Editing an antibody Fv against a NUDIX hydrolase

The target is a NUDIX hydrolase from Alphaproteobacteria, possibly just one domain of it. The site takes in its N-terminal stretch from Met1 to Arg11, the turn around Thr24, a strand bearing Glu40 and Glu42, and residues from Thr49 to the C-terminal Val65.

Target sequence: MRSDLVDVTVRLHHETNRAVLGSTDGDREKAVWIPKSACEIEPGAGKATHTLTLPERVAIEKGLV

Starting heavy and light variable domains: VH: QVQLVQSGAEVKKPGSSVKVSCKASGGTSKNLAISWVRQAPGQGLEWMGWILIRTGTANYAQKFQGRVIITADESSNTAYMELNSLKSEDTAVYYCAKNHLTIALGGGVTGIVAIGIWGQGTMVTVSS VL: DIVLTQTPLSLPVSLGDQASISCRSSQSLVESNGKNYLHWYLQKPGQSPKLLIYKASKRYSGVPDRFSGSGSGTDFTLKISRVEAEDLGVYFCSQSRLGYPITFGAGTKLELK

Co-folded model of the target and the binder:
Amino acid sequence: MRSDLVDVTVRLHHETNRAVLGSTDGDREKAVWIPKSACEIEPGAGKATHTLTLPERVAIEKGLV
Amino acid sequence: QVQLVQSGAEVKKPGSSVKVSCKASGGTSKNLAISWVRQAPGQGLEWMGWILIRTGTANYAQKFQGRVIITADESSNTAYMELNSLKSEDTAVYYCAKNHLTIALGGGVTGIVAIGIWGQGTMVTVSS
Amino acid sequence: DIVLTQTPLSLPVSLGDQASISCRSSQSLVESNGKNYLHWYLQKPGQSPKLLIYKASKRYSGVPDRFSGSGSGTDFTLKISRVEAEDLGVYFCSQSRLGYPITFGAGTKLELK
């Protein structure tokens, strides 16, 4: 049971207990909800950016890559 | 699930060249990147370089600069590694592997986190 | 290039033992994000390497929790809490520090006594 992973930088627009709303280009209207159970989240280099580590298949499904 | 399938084993004479293929199949992103790593019998792992398939842009470890050519065919999701002027010390299993990448805001590839999924390996034997 | 030194090179064990493998880096592996770009791979006999631990301590998907990684900067450790037969093989550490070529340690062979 092995997943192919990717690290994706997103801008977080909102966060709840269970999910984050993030966009890959900074545009809130293109942001998608990503469950916290589907990824690991680390602070990014810039203000309001984060790095998500998640299965690449999930990233593709969500349009993050 | 992504899978990497490499071309078959080769026996080569000193002074010749070898070209190993690595085909990625399964759901892949537009940012498919492949590293090449070799392992001589009973020895450790030696990274040779990598390529971003979409752009064809390759990067090489300094030891292999000038002897290795890494190329790609985007339409078939296939990477190639060609090693020239073979010597007996080049006898090794050659692996391709998919890179776990870092993708920046805006979608560009900024680095390699780790080498992720590996192909099955291709034995290249160089002997007289 | 960044040199990784693994110890021991051979580690004989009995099934059920705890195992500990060290990797020392010639340079700090900490990136600006505070994470250490040191990774662990297992190569079982006749197989390709497989990623176990990335960024020093994070288990790759599907890796059992008996595997744990620790360390920071230049000194790193992989531990197996209870060795199983499927854990036998050669363990490699590897680094991916930005701006440097990827390098590997020489390997540690985990084998039965």

Numbering is sequential along each chain. Binder residues are marked heavy or light, and each mutant is compared with the parent, the best design so far. All structures and outcomes here come from computation, not measurement.

Heavy Leu101, in CDR-H3, makes a backbone hydrogen bond with target Asp7. What happens to predicted binding with heavy L101V? It increases, and this mutant becomes the parent. Valine keeps the same bond, so the contacts do not explain the gain. Beta-branched residues favor an extended backbone, which may help this loop pair with the target's strand.

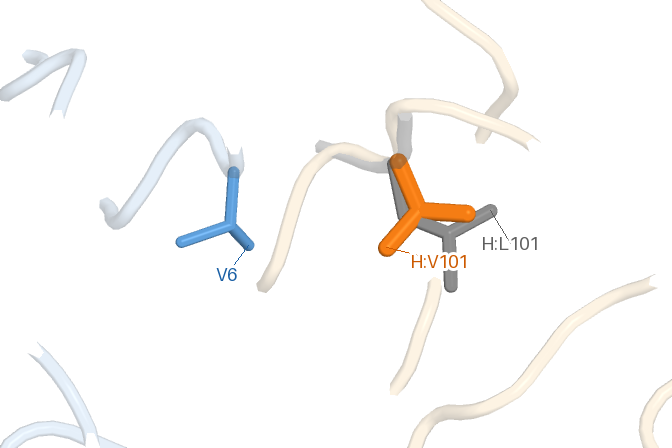
Heavy L101V near target Val6, with the old side chain gray, the new one orange and the target blue. These views use one predicted model apiece and draw its polar contacts as dashes; the text follows the consensus of the predictions, so the two can differ.

Next door, heavy Thr102 rests against target Asp7. Does heavy T102R improve predicted recognition? No, recognition is unaffected, and the parent stays. Arginine only grazes Asp7 and forms no salt bridge, while a few contacts appear elsewhere. An opposite charge nearby seems to add little unless it actually pairs.

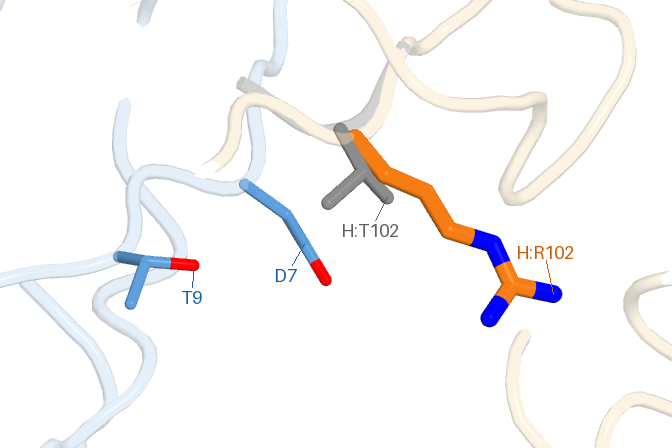
Heavy T102R with target Asp7 and Thr9.

Heavy Val113 also leans on target Asp7. Is heavy V113A an improvement over the parent? No, it is a large step backward in the prediction. Alanine has no lasting contact with the target, and heavy His100 loses its hold on target Val6 and Asp7, hydrogen bond included. The valine probably braces the histidine as well as touching the target.

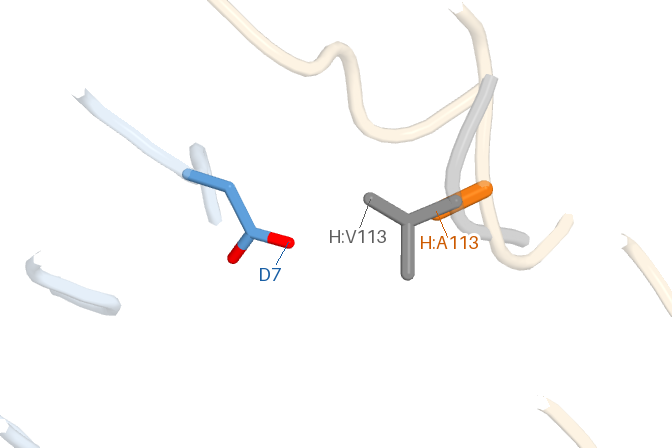
Heavy V113A with target Asp7.

Light Tyr54, a framework residue, lies against target Leu5 and Thr53. What does light Y54H do to predicted affinity? Nothing meaningful, so the tyrosine is kept. Histidine touches only Leu5. Light Lys55 gains a hydrogen bond to target Thr53, while light Tyr60 loses contact with target Arg2 and Ser3. A smaller ring appears adequate here.

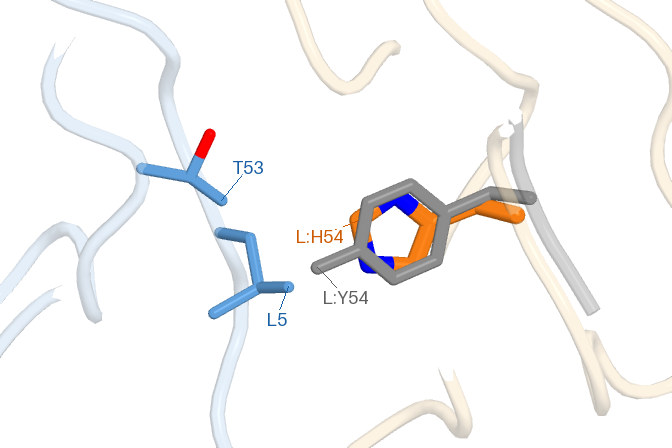
Light Y54H with target Leu5 and Thr53.

Heavy Leu105 covers target Thr9, Val10 and Thr24, and heavy Ile117 meets target Asp4. What happens to predicted binding when heavy L105H and I117P come together? It falls sharply, and the Fv no longer has a reliable modelled position on the target. Histidine may fit the leucine's patch poorly, or proline may distort the base of CDR-H3. The pair cannot tell us which.

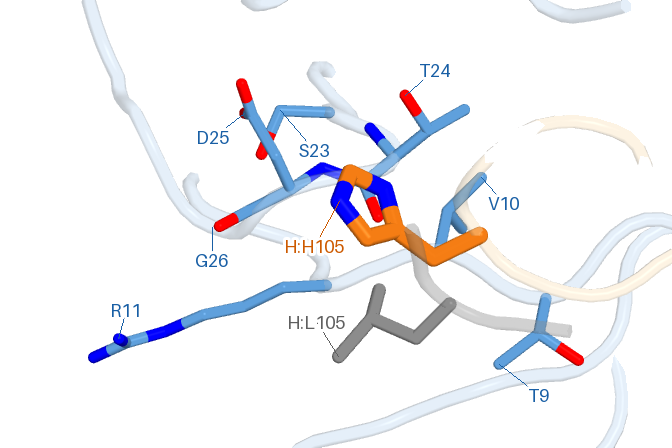
Heavy L105H with target Thr9 to Arg11 and Ser23 to Gly26.

Heavy His100 sits along target Leu5, Val6 and Asp7, and hydrogen-bonds to Asp7. Does heavy H100R give better predicted recognition? No, recognition is far worse, and no convincing complex emerges. Arginine could in principle pair with aspartate, but its long side chain probably cannot fit where the compact ring does.

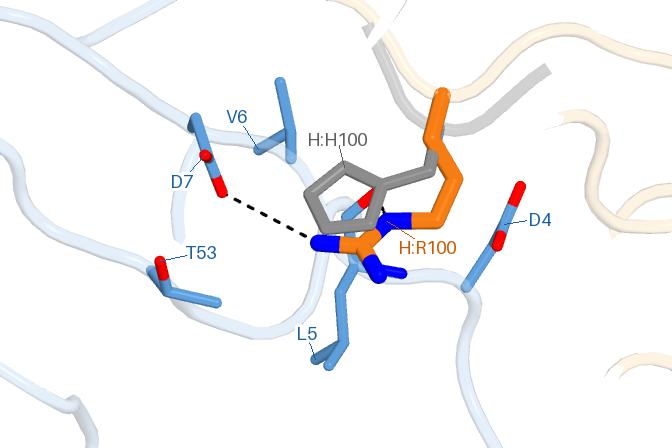
Heavy H100R with target Asp4 to Asp7 and Thr53.

Heavy Gly106 makes a backbone hydrogen bond with target Thr24, and light Lys35 touches target Glu42. Does heavy G106T with light K35E improve on the parent? No, it is predicted to be much worse, with the placement of the Fv left uncertain. Threonine may strain a turn that suits glycine, and glutamate may repel Glu42. Either or both could be responsible.

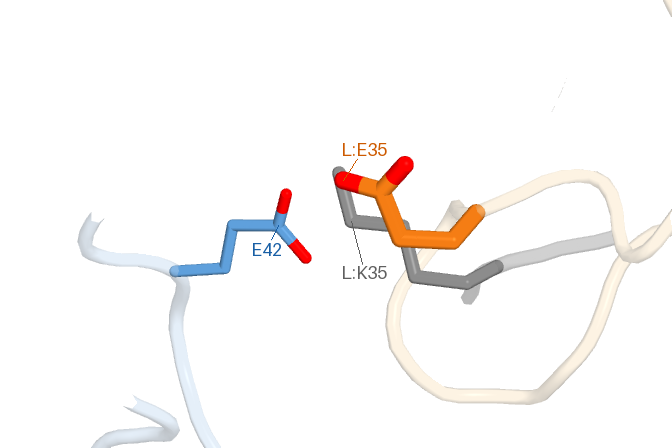
Light K35E with target Glu42.

Again take heavy Leu105, on target Thr9, Val10 and Thr24, and light Lys35, on target Glu42. What do heavy L105Q and light K35R do to predicted affinity? They lower it. Arginine adds a salt bridge with Glu42, but glutamine retains only Thr9. The lost packing may outweigh the new bridge, though neither edit is tested alone.

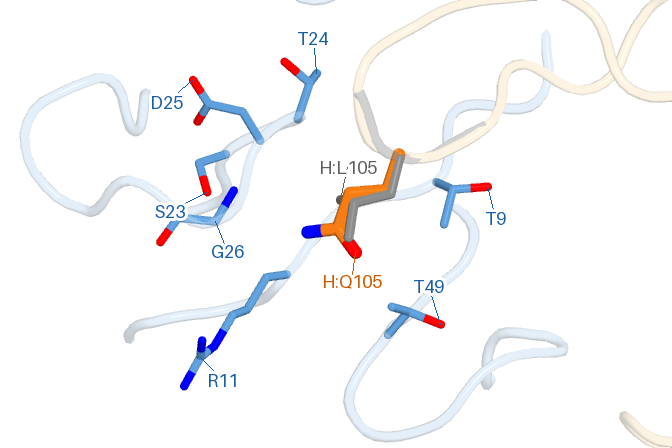
Heavy L105Q with target Thr9, Arg11, Ser23 to Gly26 and Thr49.

Heavy His100 contacts target Leu5 through Asp7. What happens to predicted binding with heavy H100V? It decreases greatly. Valine reaches only Leu5 and cannot supply the side-chain hydrogen bond to Asp7. Taken with the arginine result, this suggests that the position needs both histidine's shape and its polar ring.

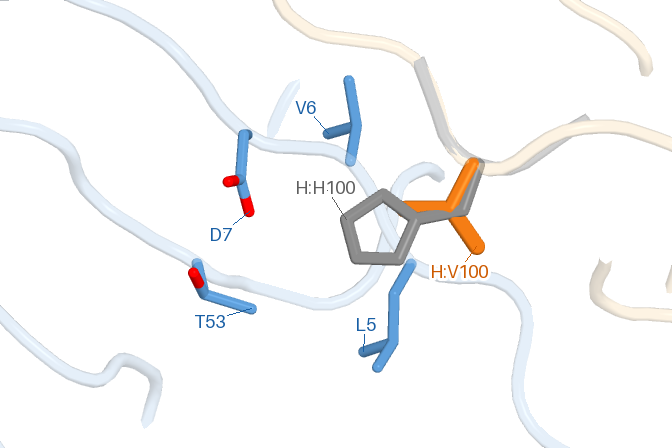
Heavy H100V with target Leu5, Val6, Asp7 and Thr53.

Light Tyr54 contacts target Leu5 and Thr53. Does light Y54W improve predicted recognition? No, it worsens markedly, and the modelled complex becomes unreliable. Since histidine is tolerated, size is the likely problem: there seems to be room for one ring but not for tryptophan's fused pair.

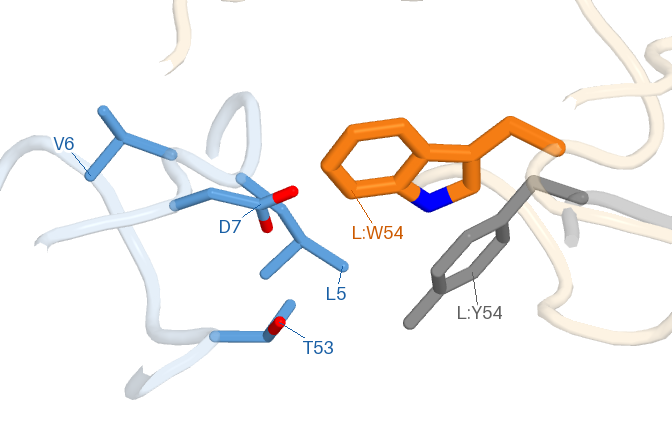
Light Y54W with target Leu5, Val6, Asp7 and Thr53.

Light Tyr60 lies against target Arg2 and Leu5 and hydrogen-bonds to the backbone of target Ser3, while heavy Leu105 spans target Thr9, Val10 and Thr24. Is heavy L105V with light Y60S better than the parent? No, it is a major predicted setback, with no dependable binding arrangement. Both edits shorten side chains that touch several target residues, so lost packing at either site could account for it.

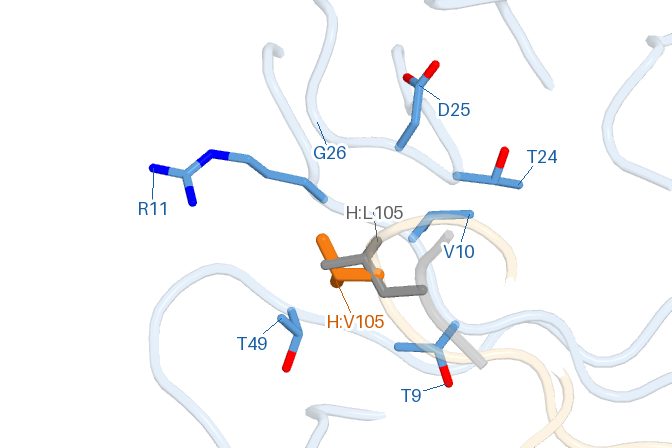
Heavy L105V with target Thr9 to Arg11, Thr24 to Gly26 and Thr49.

Heavy Gly27 just brushes target Ile60, and light Lys58 forms salt bridges with target Glu40 and Glu42. What do heavy G27D and light K58G do to predicted affinity? It holds steady, and the parent is unchanged. Both bridges vanish and the new aspartate sits near the like-charged target Glu56, although light Tyr54 gains a hydrogen bond to Glu40. Those bridges may be worth little, or their loss may be offset.

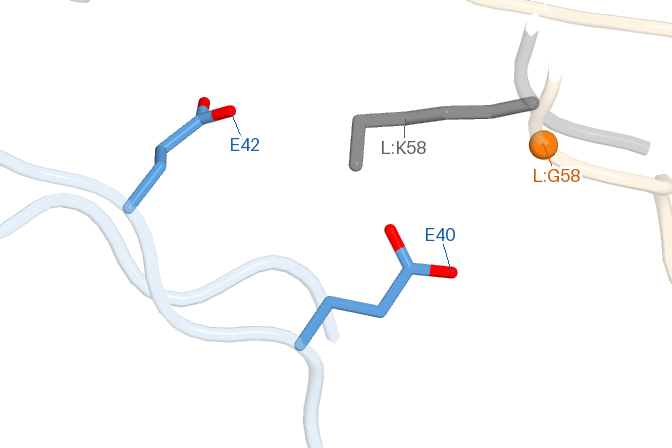
Light K58G with target Glu40 and Glu42.

Light Lys58 pairs with those two glutamates, and light Tyr60 holds target Arg2, Ser3 and Leu5. What happens to predicted binding with light K58T and Y60W? It drops steeply, and no trustworthy fit is found. Because the previous mutant manages without the lysine, the bulky tryptophan is the likelier cause, but threonine could have a cost that glycine does not.

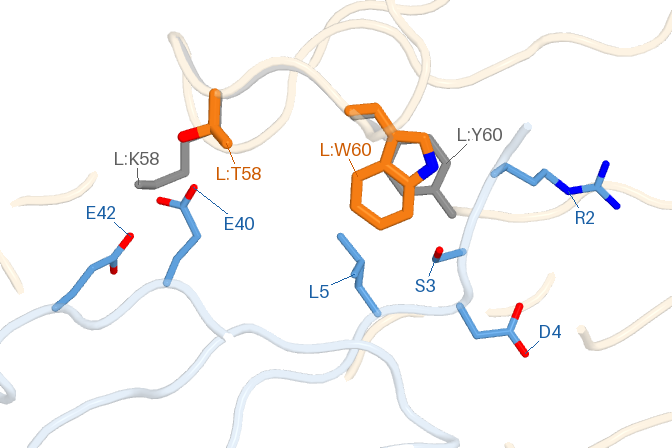
Light Y60W and K58T, laid onto the parent's pose, with target Arg2 to Leu5, Glu40 and Glu42.

Heavy Ile117 packs against target Asp4. Does heavy I117V improve predicted recognition? No, it is about the same, and isoleucine stays. The shorter valine hardly reaches Asp4, which suggests that this contact contributes little. The result leaves open whether the earlier proline disrupts the backbone.

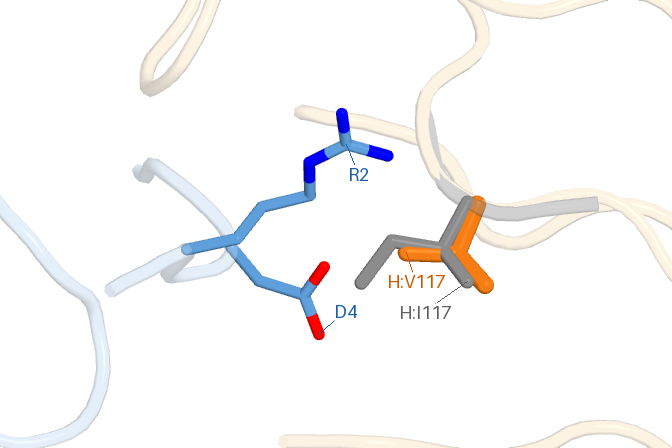
Heavy I117V with target Arg2 and Asp4.

Heavy Asn31, in CDR-H1, skims target Val65, and light Lys35 touches target Glu42. Is heavy N31Y with light K35R an improvement over the parent? Yes, it is a predicted improvement, and both edits pass into the new parent. Tyrosine packs against Val65, as heavy Ser29 and Ile103 now do too, and arginine again forms a salt bridge with Glu42. Covering a hydrophobic residue and pairing a charge are both plausible gains, and the credit cannot be divided.

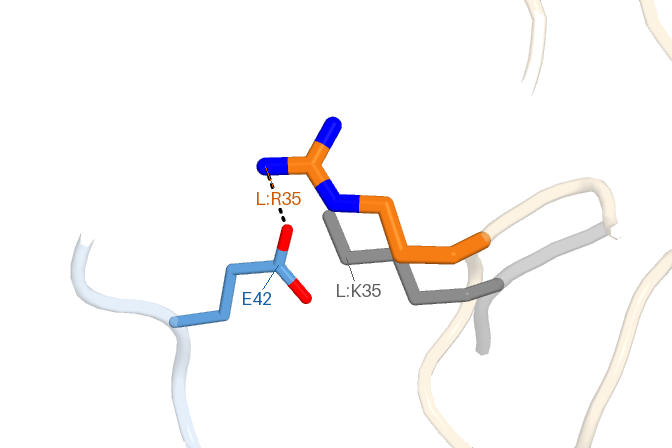
Light K35R with target Glu42.

Heavy Val101 shares a backbone hydrogen bond with target Asp7. What does heavy V101L do to the predicted affinity of this new parent? It lowers it, so valine stays. The bond survives, but heavy Ile103 loses target Val65 and light Lys50 loses target Arg2. Valine beats leucine in both backgrounds, which fits a role in shaping the loop.

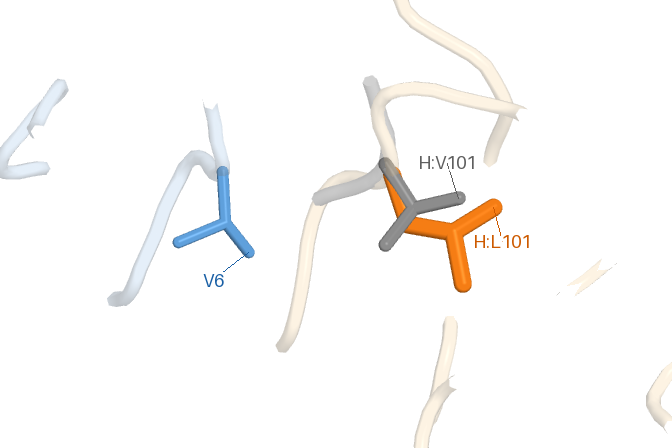
Heavy V101L near target Val6.

The best design overall carries heavy L101V, heavy N31Y and light K35R. It is predicted to bind far better than the start, and its modelled interface is confident.

Final sequences: VH: QVQLVQSGAEVKKPGSSVKVSCKASGGTSKYLAISWVRQAPGQGLEWMGWILIRTGTANYAQKFQGRVIITADESSNTAYMELNSLKSEDTAVYYCAKNHVTIALGGGVTGIVAIGIWGQGTMVTVSS VL: DIVLTQTPLSLPVSLGDQASISCRSSQSLVESNGRNYLHWYLQKPGQSPKLLIYKASKRYSGVPDRFSGSGSGTDFTLKISRVEAEDLGVYFCSQSRLGYPITFGAGTKLELK

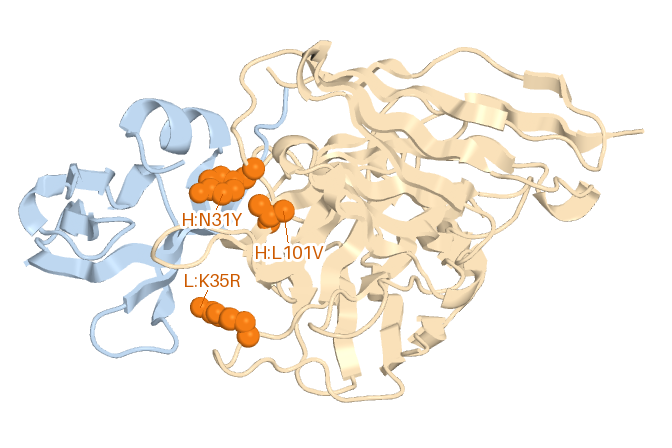
The final complex, with the target pale blue, the binder pale orange and the side chains that differ from the start as orange spheres.

Against this target, the predictions favor a CDR-H3 that runs along the strand from target Leu5 to Thr9, with backbone hydrogen bonds from heavy positions 101 and 103. They favor histidine at heavy 100 to engage target Asp7, valine over alanine at heavy 113 to support it, and valine over leucine at heavy 101. Heavy Leu105, heavy Gly106 and light Tyr60 look worth keeping, although they are only ever changed alongside other residues.

Around that core, the predictions favor a single ring at light 54 over target Leu5, and the combination of heavy Tyr31 on target Val65 with light Arg35 on target Glu42. Heavy 27 and 102 and light 58 appear more forgiving, and heavy 117 accepts valine. The edits to avoid are arginine or valine at heavy 100, alanine at heavy 113 and tryptophan at light 54, with proline at heavy 117 and an acid at light 35 also suspect. In these models, a snug fit along the target's strand seems to count for more than extra salt bridges.